User: The target is the NADPH-dependent ferric siderophore reductase from Microbacteriaceae.

Target sequence: MTTPIRRAHRTRVLDLPHYLIAGDESSLSEVELGIATLPLCAKGRIFVEVESADQIVLLDAPPRMVVSWFVRESASGALSLPGEKISRAAAAWASEMLVEDHATGVTPGVQAWLVGSERTMDGIREVLSDSVDNASVLSAHSFQL

Starting binder: LLLLLVSIVLKSNNKEALRKLVKIIKYIKRHFYDKVDKAYEKKNGKEGAKAIEEFEKFLEEIRQIYREYMQA

Backbone model:
């Protein structure tokens, strides 16, 4: 028999939206705030775009949240534009995971936590505005010192 | 209250204060879920589920406070 907590989580997962957390190298602390405030059974994606692979850090996310890193600097040294890789990833994720449930006709909801620079986040905002009727977006800018 | 602390840190616009806040939230979250697990061992499942719901609503309020201050 599963523990009562796991049973309660199973029921609540059916009611939860997909969570999307997105940021860049300027907003890692804000990404971590978003992660820390997720419910235990949160499902979805964490997308972080950085300039260089040495900026990748460990993010301690709930087990159903998948962390994906995108590095603008290629092995050849060429740089992709800010937002280019992460917005393509968000579009692919939305098209794959936020589809209408065949049995019910219901499209999953989205809660988004977009804390990267405006340039990095613009494509993701566009994806969400185009493709998800019931998106709930908690969008915020990076902290400045 | 923790919500007051959240408001103060977010108004400060200070990354170091934000990092400390994140550590505090992680500690409280771990401690809370450990306590709920122990309560469920005593067969208080309905109370545990309600407690989880209220705690996760509290976490959502933190996110909402962030949104409100970053829009101001």
């Amino acid at each position: 028999m599963t523990t009562p907590i796991r049973r309660a989580h199973r029921t609540r997962v059916l009611d939860l939206p997909h969570y999307l957390i997105a940021g860049d190298e300027s907003s890692l602390s804000e990404v971590e705030l978003g992660i820390a405030t997720l419910p235990l059974c949160a499902k979805g994606r964490i997308f972080v775009e950085v300039e260089s692979a040495d900026q990748i850090v460990l993010l301690d996310a709930p087990p159903r949240m998948v962390v994906s890193w995108f590095v603008r600097e290629s092995a050849s040294g060429a740089l992709s534009l800010p937002g280019e890789k992460i917005s393509r990833a968000a579009a692919a994720w939305a098209s794959e995971m936020l589809v209408e449930d065949h049995a019910t006709g219901v499209t999953p909801g989205v809660q988004a936590w977009l804390v990267g620079s405006e340039r990095t986040m613009d494509g993701i905002r566009e994806v969400l505005s185009d493709s998800v009727d019931n998106a709930s977006v908690l969008s915020a800018h990076s902290f400045q010192l | 209250l923790l919500l007051l602390l959240v408001s103060i840190v977010l108004k400060s616009n200070n990354k170091e204060a934000l990092r400390k806040l994140v550590k505090i939230i992680k500690y409280i979250k771990r401690h809370f879920y450990d306590k709920v697990d122990k309560a469920y061992e005593k067969k208080n499942g309905k109370e545990g589920a309600k407690a989880i719901e209220e705690f996760e609503k509290f976490l959502e309020e933190i996110r909402q406070i962030y949104r409100e201050y970053m829009q101001a």

Expert: The structures and binding effects discussed here, however plausible, are computed rather than measured.

User: Would ordering L10I with R67V give me a better binder than I have now?

Expert: No, the prediction is an equivalent binder. In the binder's first helix, Ile10 only grazes the target's Phe143, which Leu10 rests against. In the third helix, Val67 keeps arginine's contact with the target's Leu138 and adds Trp113, suggesting that a nonpolar surface can serve here without a charge. The binder also gains a hydrogen bond from Tyr33 and loses the salt bridge from Lys26. The starting sequence remains the working design.

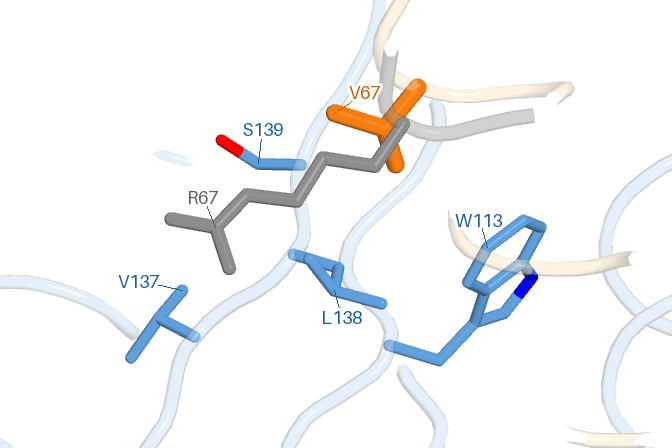
R67V near the target's Trp113 and Leu138, with the old side chain gray, the new one orange and target residues blue. The close-ups each come from a single predicted structure, whose polar contacts are dashed; only those that persist from model to model count as bonds in the text.

User: Is the L59F and M70A variant worth synthesizing if my goal is tighter binding?

Expert: No, it is predicted to bind worse. Both replacements lie in the binder's third helix. Phe59 meets the target's Thr37 just as leucine does, so the ring finds no new partner. Ala70 trades methionine's contact with the target's His141 for one with Ala140. Extra bulk at 59 or lost reach at 70 could be responsible, and neither is kept.

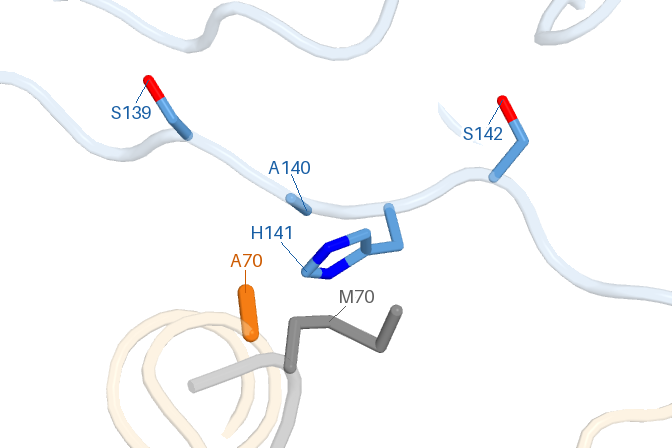
M70A beside the target's Ala140 and His141.

User: What is your best estimate of whether L10I with M70K strengthens, weakens or preserves binding?

Expert: It strengthens binding, by this estimate. The binder's Ile10 again loosens its hold on the target's Phe143, but Lys70 moves from methionine's partner, His141, onto that ring. Lysine's long hydrocarbon stem can lie against an aromatic face while its charge stays solvated. That may help, although the trial does not separate the two replacements. Both enter the working design.

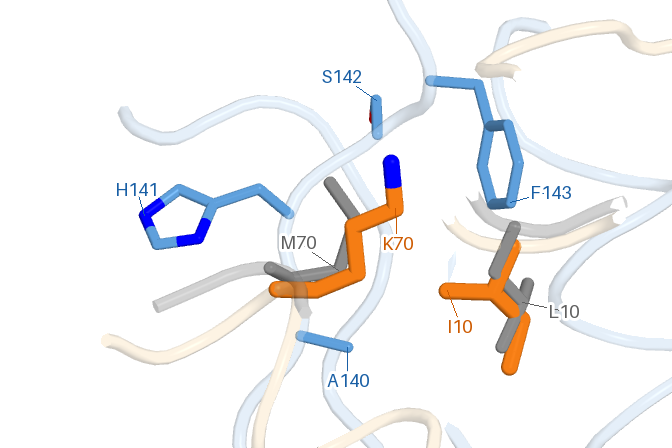
M70K and L10I, with the target's His141 and Phe143.

User: Briefly, what is the binding consequence of R19H with R63F?

Expert: A steep predicted decline. In the working design, the binder's Arg19, in the second helix, hydrogen-bonds to the target's Ser29. Arg63, in the third, bonds to the backbone of the target's Gly34 and lies against Thr37 and Trp113. Histidine has less reach, and phenylalanine's ring cannot make that bond. The variant has no reliable modelled placement, so its contacts cannot be read. Both arginines stay.

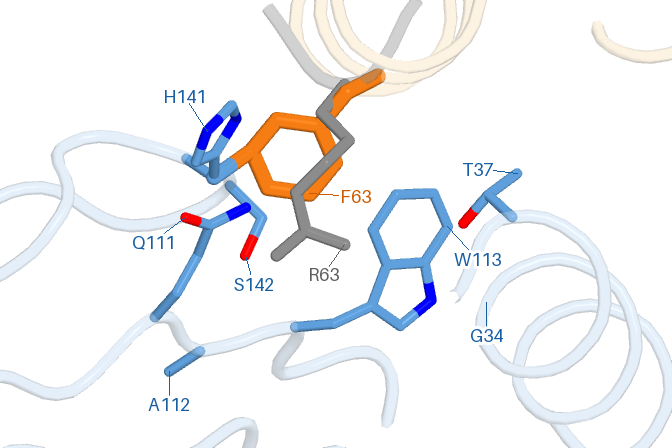
R63F with the target's Gly34, Thr37 and Trp113.

User: How would binding shift if the binder took on I25V and R63Q?

Expert: It would probably not shift, according to the prediction. Val25, in the binder's second helix, still covers the target's Ala36. Gln63 stays against the target's Thr37 and Trp113, and hydrogen-bonds to Thr37 in place of Gly34. A flexible, polar side chain seems able to do arginine's job here without the charge. The working design is unchanged.

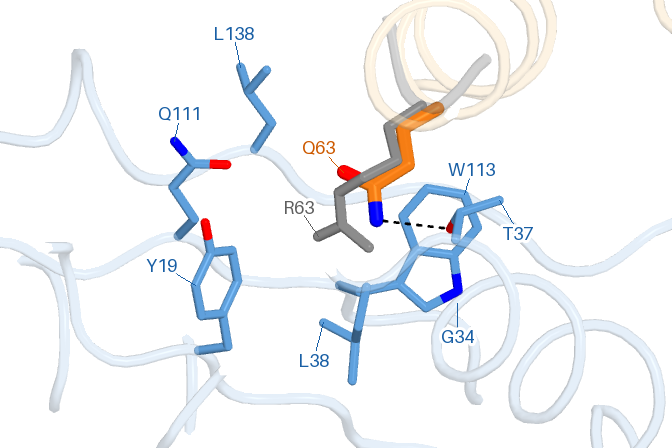
R63Q among the target's Gly34, Thr37 and Trp113.

User: Is the effect of D34M with I62S on affinity positive, negative or null?

Expert: Strongly negative, as modelled. Binder position 34 has no lasting target contact with either side chain. In the third helix, Ile62 sits against the target's Thr37, which the small, polar serine hardly reaches. The binder's Lys15 and Leu18 also leave the target's Phe143, and Tyr66 loses its bond to the His141 backbone. Removing nonpolar bulk at 62 may unsettle the wider interface. Neither replacement is kept.

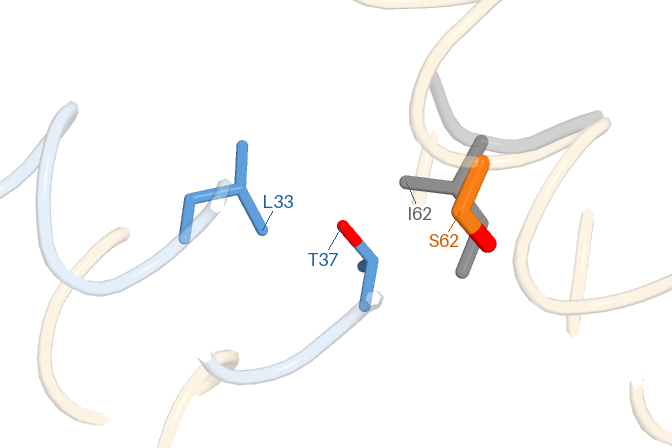
I62S near the target's Leu33 and Thr37.

User: Would ordering K26R with E41D give me a better binder?

Expert: Yes, a better binder is predicted. Arg26, in the binder's second helix, retains lysine's salt bridge to the target's Glu32. Loop position 41 makes no steady contact before or after, and the binder's Arg19 loses its bond to the target's Ser29. Arginine's broad, flat tip pairs well with a carboxylate, which may help, but the contacts alone do not explain the gain. Both replacements join the working design.

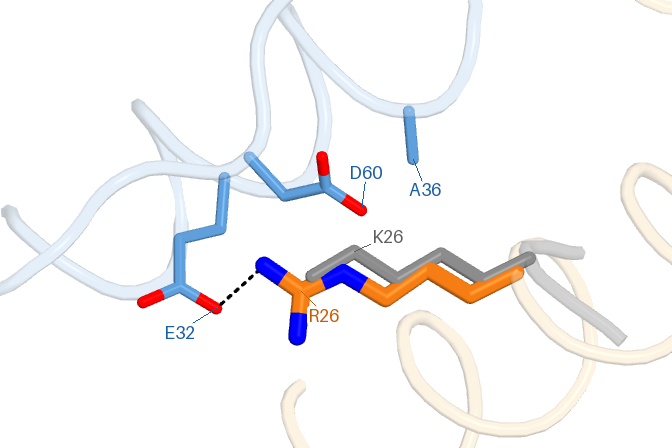
K26R with the target's Glu32, Ala36 and Asp60.

User: Is N13G with K70A worth synthesizing for tighter binding?

Expert: No, the expectation is weaker binding. Asn13, in the loop after the binder's first helix, brushes the target's Phe143, Gln144 and Leu145, while glycine misses Gln144 and adds flexibility. Ala70 gives up Phe143 for the target's Ala140. Alanine at 70 has now appeared in two weaker variants, hinting that length matters there, though each has a second replacement. The working design stands.

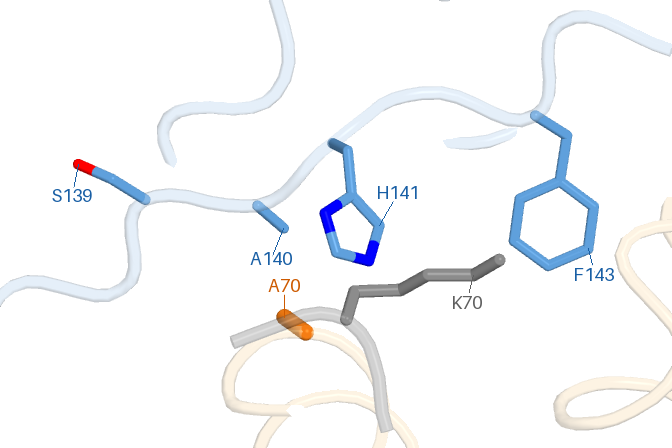
K70A near the target's Ala140 and Phe143.

User: By your estimate, does R63L with Q71N strengthen, weaken or preserve binding?

Expert: It weakens binding, by this estimate. The binder's Leu63 nestles against the target's Leu33, Gly34, Thr37 and Trp113 but cannot make arginine's hydrogen bonds to Gly34 and Thr37. Asn71, near the binder's end, skims the target's Ser139 to His141, where glutamine has no steady contact. New bonds elsewhere do not compensate. Since glutamine is tolerated at 63, lost polarity is a plausible cause. Neither is adopted.

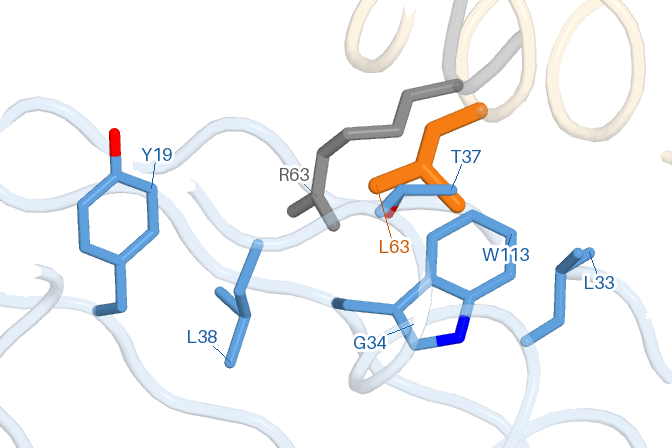
R63L among the target's Leu33, Gly34, Thr37 and Trp113.

User: What do L59F and Q71N do to binding?

Expert: A predicted decline. The binder's Phe59 again finds only the target's Thr37, and Asn71 lightly touches His141. Despite some new contacts, the binder's Arg63 loses its bond to the target's Gly34, Tyr66 leaves Ala140 and Leu18 leaves Phe143. The larger ring may disturb its neighbors, but each replacement also occurs in another weaker variant, so the cause is unresolved. Both are dropped.

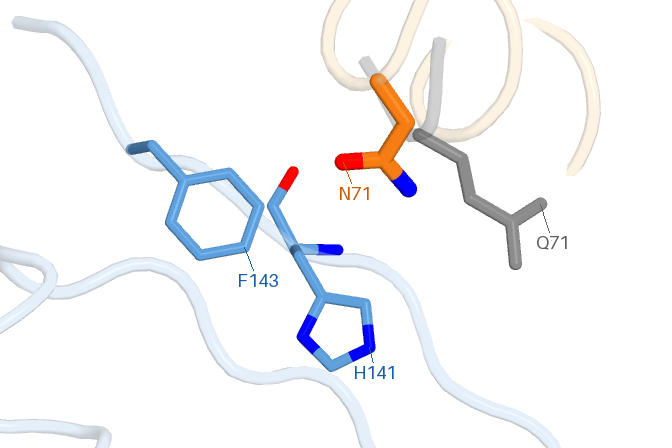
Q71N beside the target's His141 and Phe143.

User: How would binding shift with A49D and Q71N?

Expert: It is expected to weaken. Asp49, early in the binder's third helix, comes just within reach of the target's Ala8 and Arg12, without forming a salt bridge. Asn71 now rests on the target's His141. However, the binder's Glu56 loses its bond to the target's Leu40 backbone, and Arg63 swaps its usual bonds for one to the Thr37 backbone. The peripheral gains apparently do not cover those losses, and the working design stays.

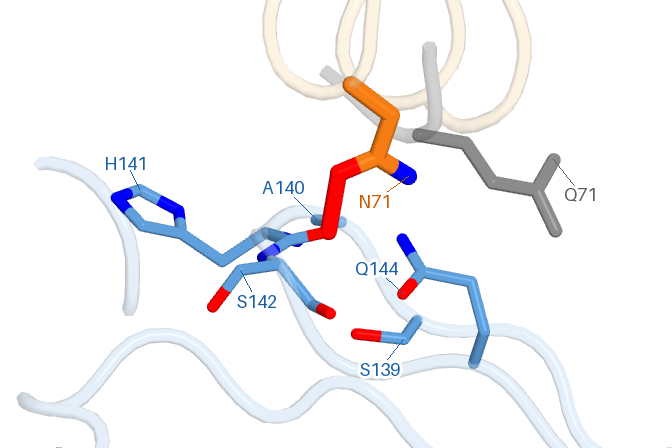
Q71N with the target's Ser139, Ala140 and His141.

User: Is the effect of N13M with R26M on affinity positive, negative or null?

Expert: Negative, in the prediction. The binder's Met13 makes firmer contact than asparagine with the target's Phe143 and Leu145, while the binder's Lys15 loses Phe143. Met26 lies against the target's Ala36 but has no charge to pair with Glu32. Giving up that salt bridge may outweigh the added nonpolar contact, though either replacement could contribute. Neither is kept.

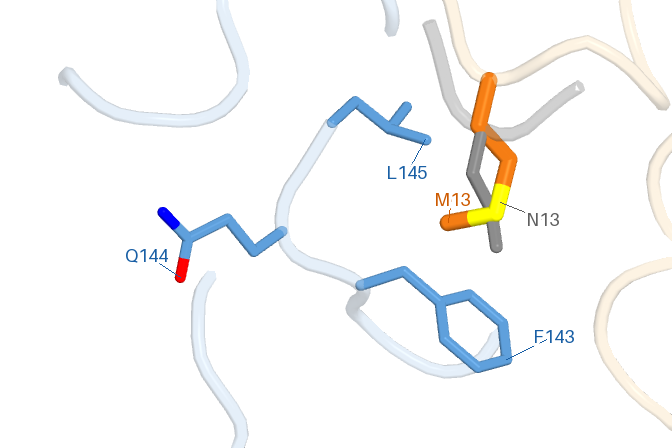
N13M beside the target's Phe143, Gln144 and Leu145.

User: Would ordering N13S with V22L get me a better binder?

Expert: No, a much worse binder is predicted. The binder's Ser13 loses asparagine's light contacts. Leu22, in the second helix, meets the target's Glu32 and Leu33 as valine does, but the binder shifts position. Its Lys15 loses both Phe143 and the salt bridge to the target's Glu30, and Leu18 also leaves Glu30. Leucine may be too large for this spot, although serine's part is unknown. The working design keeps Asn13 and Val22.

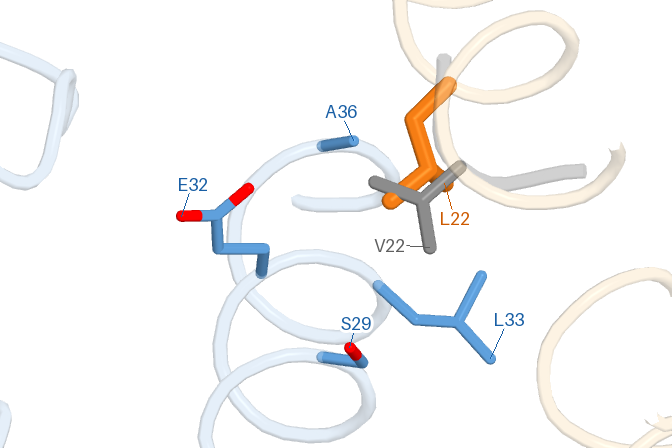
V22L with the target's Ser29, Glu32, Leu33 and Ala36.

User: If I want tighter binding, is K46L with I62S worth making?

Expert: No, it is modelled as binding far worse. Position 46, in the binder's third helix, has no steady target contact either way. Ser62 again nearly loses the target's Thr37, and the binder's Lys15 and Leu18 again come off Phe143. A new salt bridge from the binder's Glu56 to the target's Arg12 does not rescue it. The same large drop with a different companion points to I62S as the likely cause. Both are discarded.

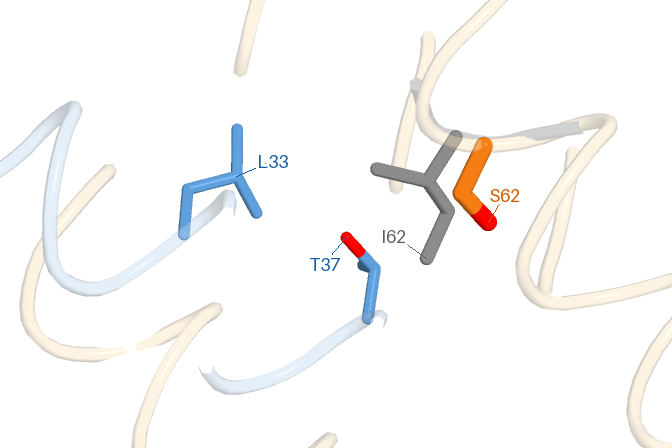
I62S alongside the target's Leu33 and Thr37.

User: Would you estimate that N13T with K42L strengthens, weakens or preserves binding?

Expert: It weakens binding, by this estimate. Both lie in binder loops. Thr13 loses asparagine's faint contacts with the end of the target chain, and position 42 stays clear of the target. The binder's Tyr66 gains the target's Val115 but loses its bond to His141. Asparagine may help shape this loop, since every variant replacing it fares worse, though none changes it alone. The working design is retained.

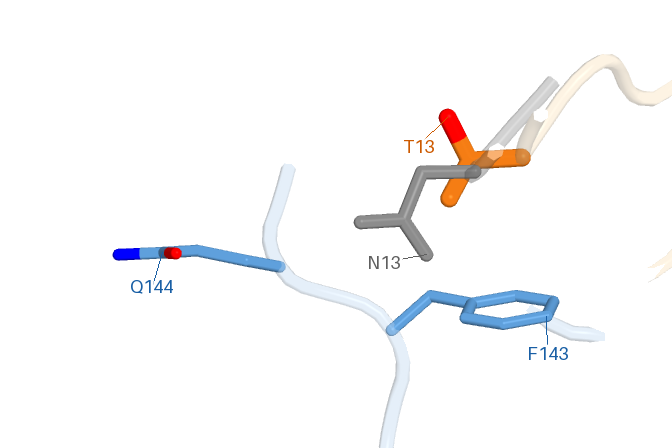
N13T near the target's Phe143 and Gln144.

User: Can you sum up the binding consequence of R30Y with Y66V?

Expert: A computed decline. Tyr30, in the binder's second helix, adds a hydrogen bond to the target's Asp60. In the third helix, Tyr66 spans the target's Leu33, Trp113, Ala140 and Phe143 and bonds to the His141 backbone, whereas valine keeps only Trp113 and Phe143. The binder's Arg26 also loses its salt bridge, and Lys15 and Leu18 leave Phe143. Valine probably underfills this nonpolar patch. Neither replacement carries forward.

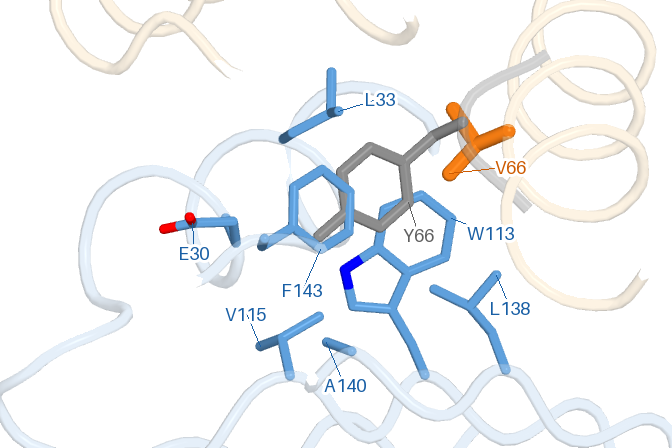
Y66V among the target's Leu33, Trp113, Ala140 and Phe143.

User: How would binding shift if the binder took on K15Y and R19N?

Expert: The prediction is that it weakens. Tyr15, at the start of the binder's second helix, keeps lysine's bond to the target's Ser26 backbone and lies against Ser29 and Glu30. However, it leaves Phe143 and reduces the Glu30 salt bridge to a neutral hydrogen bond. Asn19 bonds to Ser29, which arginine only brushes. The lost charge pair may matter most, although the binder's Arg63 also rearranges its bonds. The working design holds.

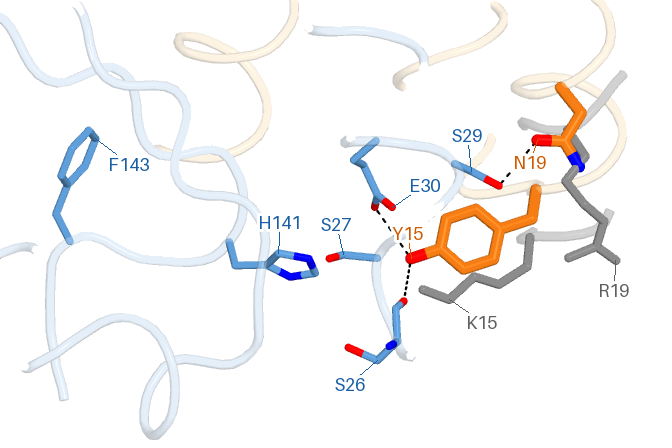
K15Y and R19N with the target's Ser26, Ser29, Glu30 and Phe143.

User: Is the effect of R67Y with K70M on affinity positive, negative or null?

Expert: Null, as predicted. The binder's Tyr67 keeps the contact with the target's Leu138. Met70 covers Phe143, as lysine does, and adds His141, including a hydrogen bond between backbones. The binder's Ala72 gains the target's Ser139, while Leu18 loses Leu33 and Arg63 bonds to the Thr37 backbone instead of Gly34. This suggests that reach matters more than charge at 70. The working design is unchanged.

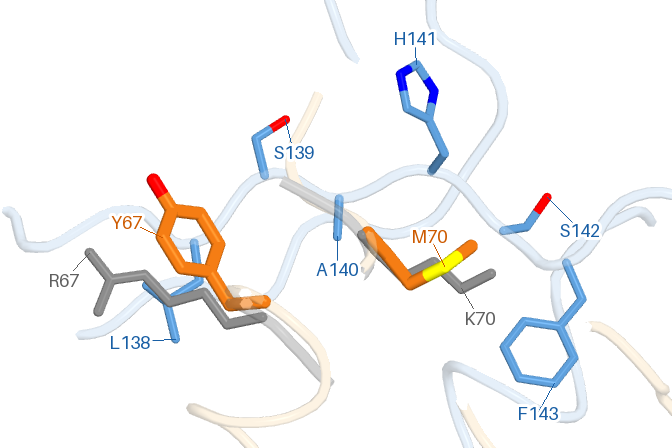
R67Y and K70M with the target's Leu138, His141 and Phe143.

User: Would ordering I25N with R67L give me a better binder than I have now?

Expert: No, the prediction is a far worse binder, with no dependable placement on the target. In the working design, the binder's Ile25 covers the target's Ala36, and Arg67 lies against Leu138. Position 67 accepts valine and tyrosine in other variants, so Asn25 is the likelier cause. It puts a polar amide, with a weak preference for helices, where isoleucine or valine meets a methyl group. Neither is kept.

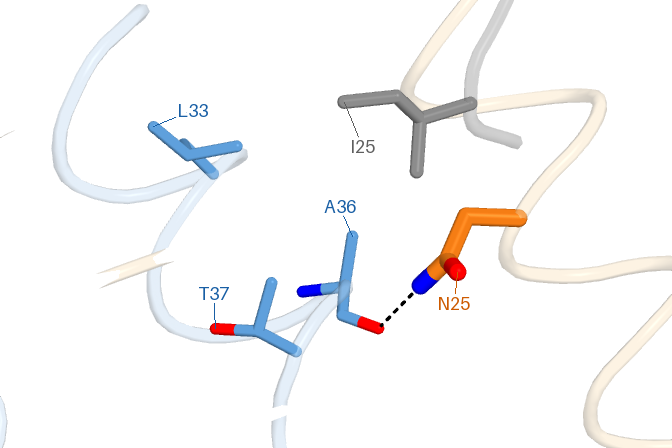
I25N near the target's Leu33, Ala36 and Thr37.

User: Which design comes out best overall?

Expert: The working design carrying L10I, K26R, E41D and M70K. It is predicted to bind far better than the start, with a confidently modelled interface.

Final sequence: LLLLLVSIVIKSNNKEALRKLVKIIRYIKRHFYDKVDKAYDKKNGKEGAKAIEEFEKFLEEIRQIYREYKQA

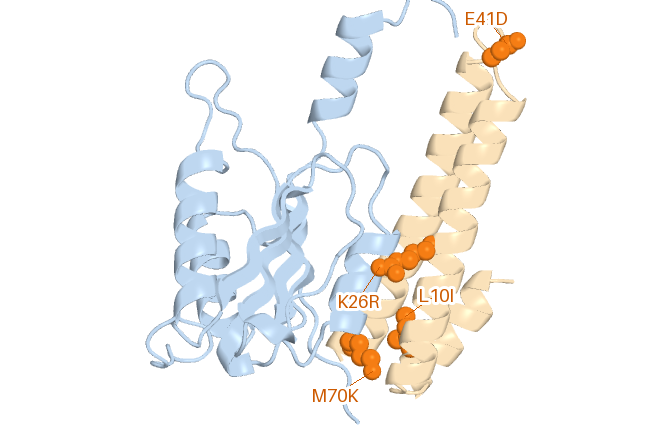
The whole final complex, with the target pale blue, the binder pale orange and side chains that differ from the start as orange spheres.

User: What does this target want from a binder?

Expert: The predictions favor two helices lying across the target's Ser29 to Thr37 helix, Trp113 and the loop around Phe143. Because replacements come in pairs, each preference is an inference.

On the binder's second helix, they favor positive charges at 15 and 26, facing the target's Glu30 and Glu32, with compact valine at 22 and isoleucine or valine at 25. The binder's Leu18, Lys29 and Tyr33 also meet the target, but are never varied.

On the third helix, they favor leucine at 59 and isoleucine at 62 against the target's Thr37, a hydrogen-bonding arginine or glutamine at 63, tyrosine at 66 and a long side chain at 70 that reaches Phe143. Binder position 67 looks permissive, and the loop seems best left with Asn13.

The predictions argue most strongly against serine at binder position 62, and also against asparagine at 25, extra bulk at 22 or 59, purely nonpolar residues at 63, small ones at 66 or 70, and removing the charges at 15 or 26. New contacts at the rim, such as those from Asn71, bring no predicted gain when the central ones are disturbed.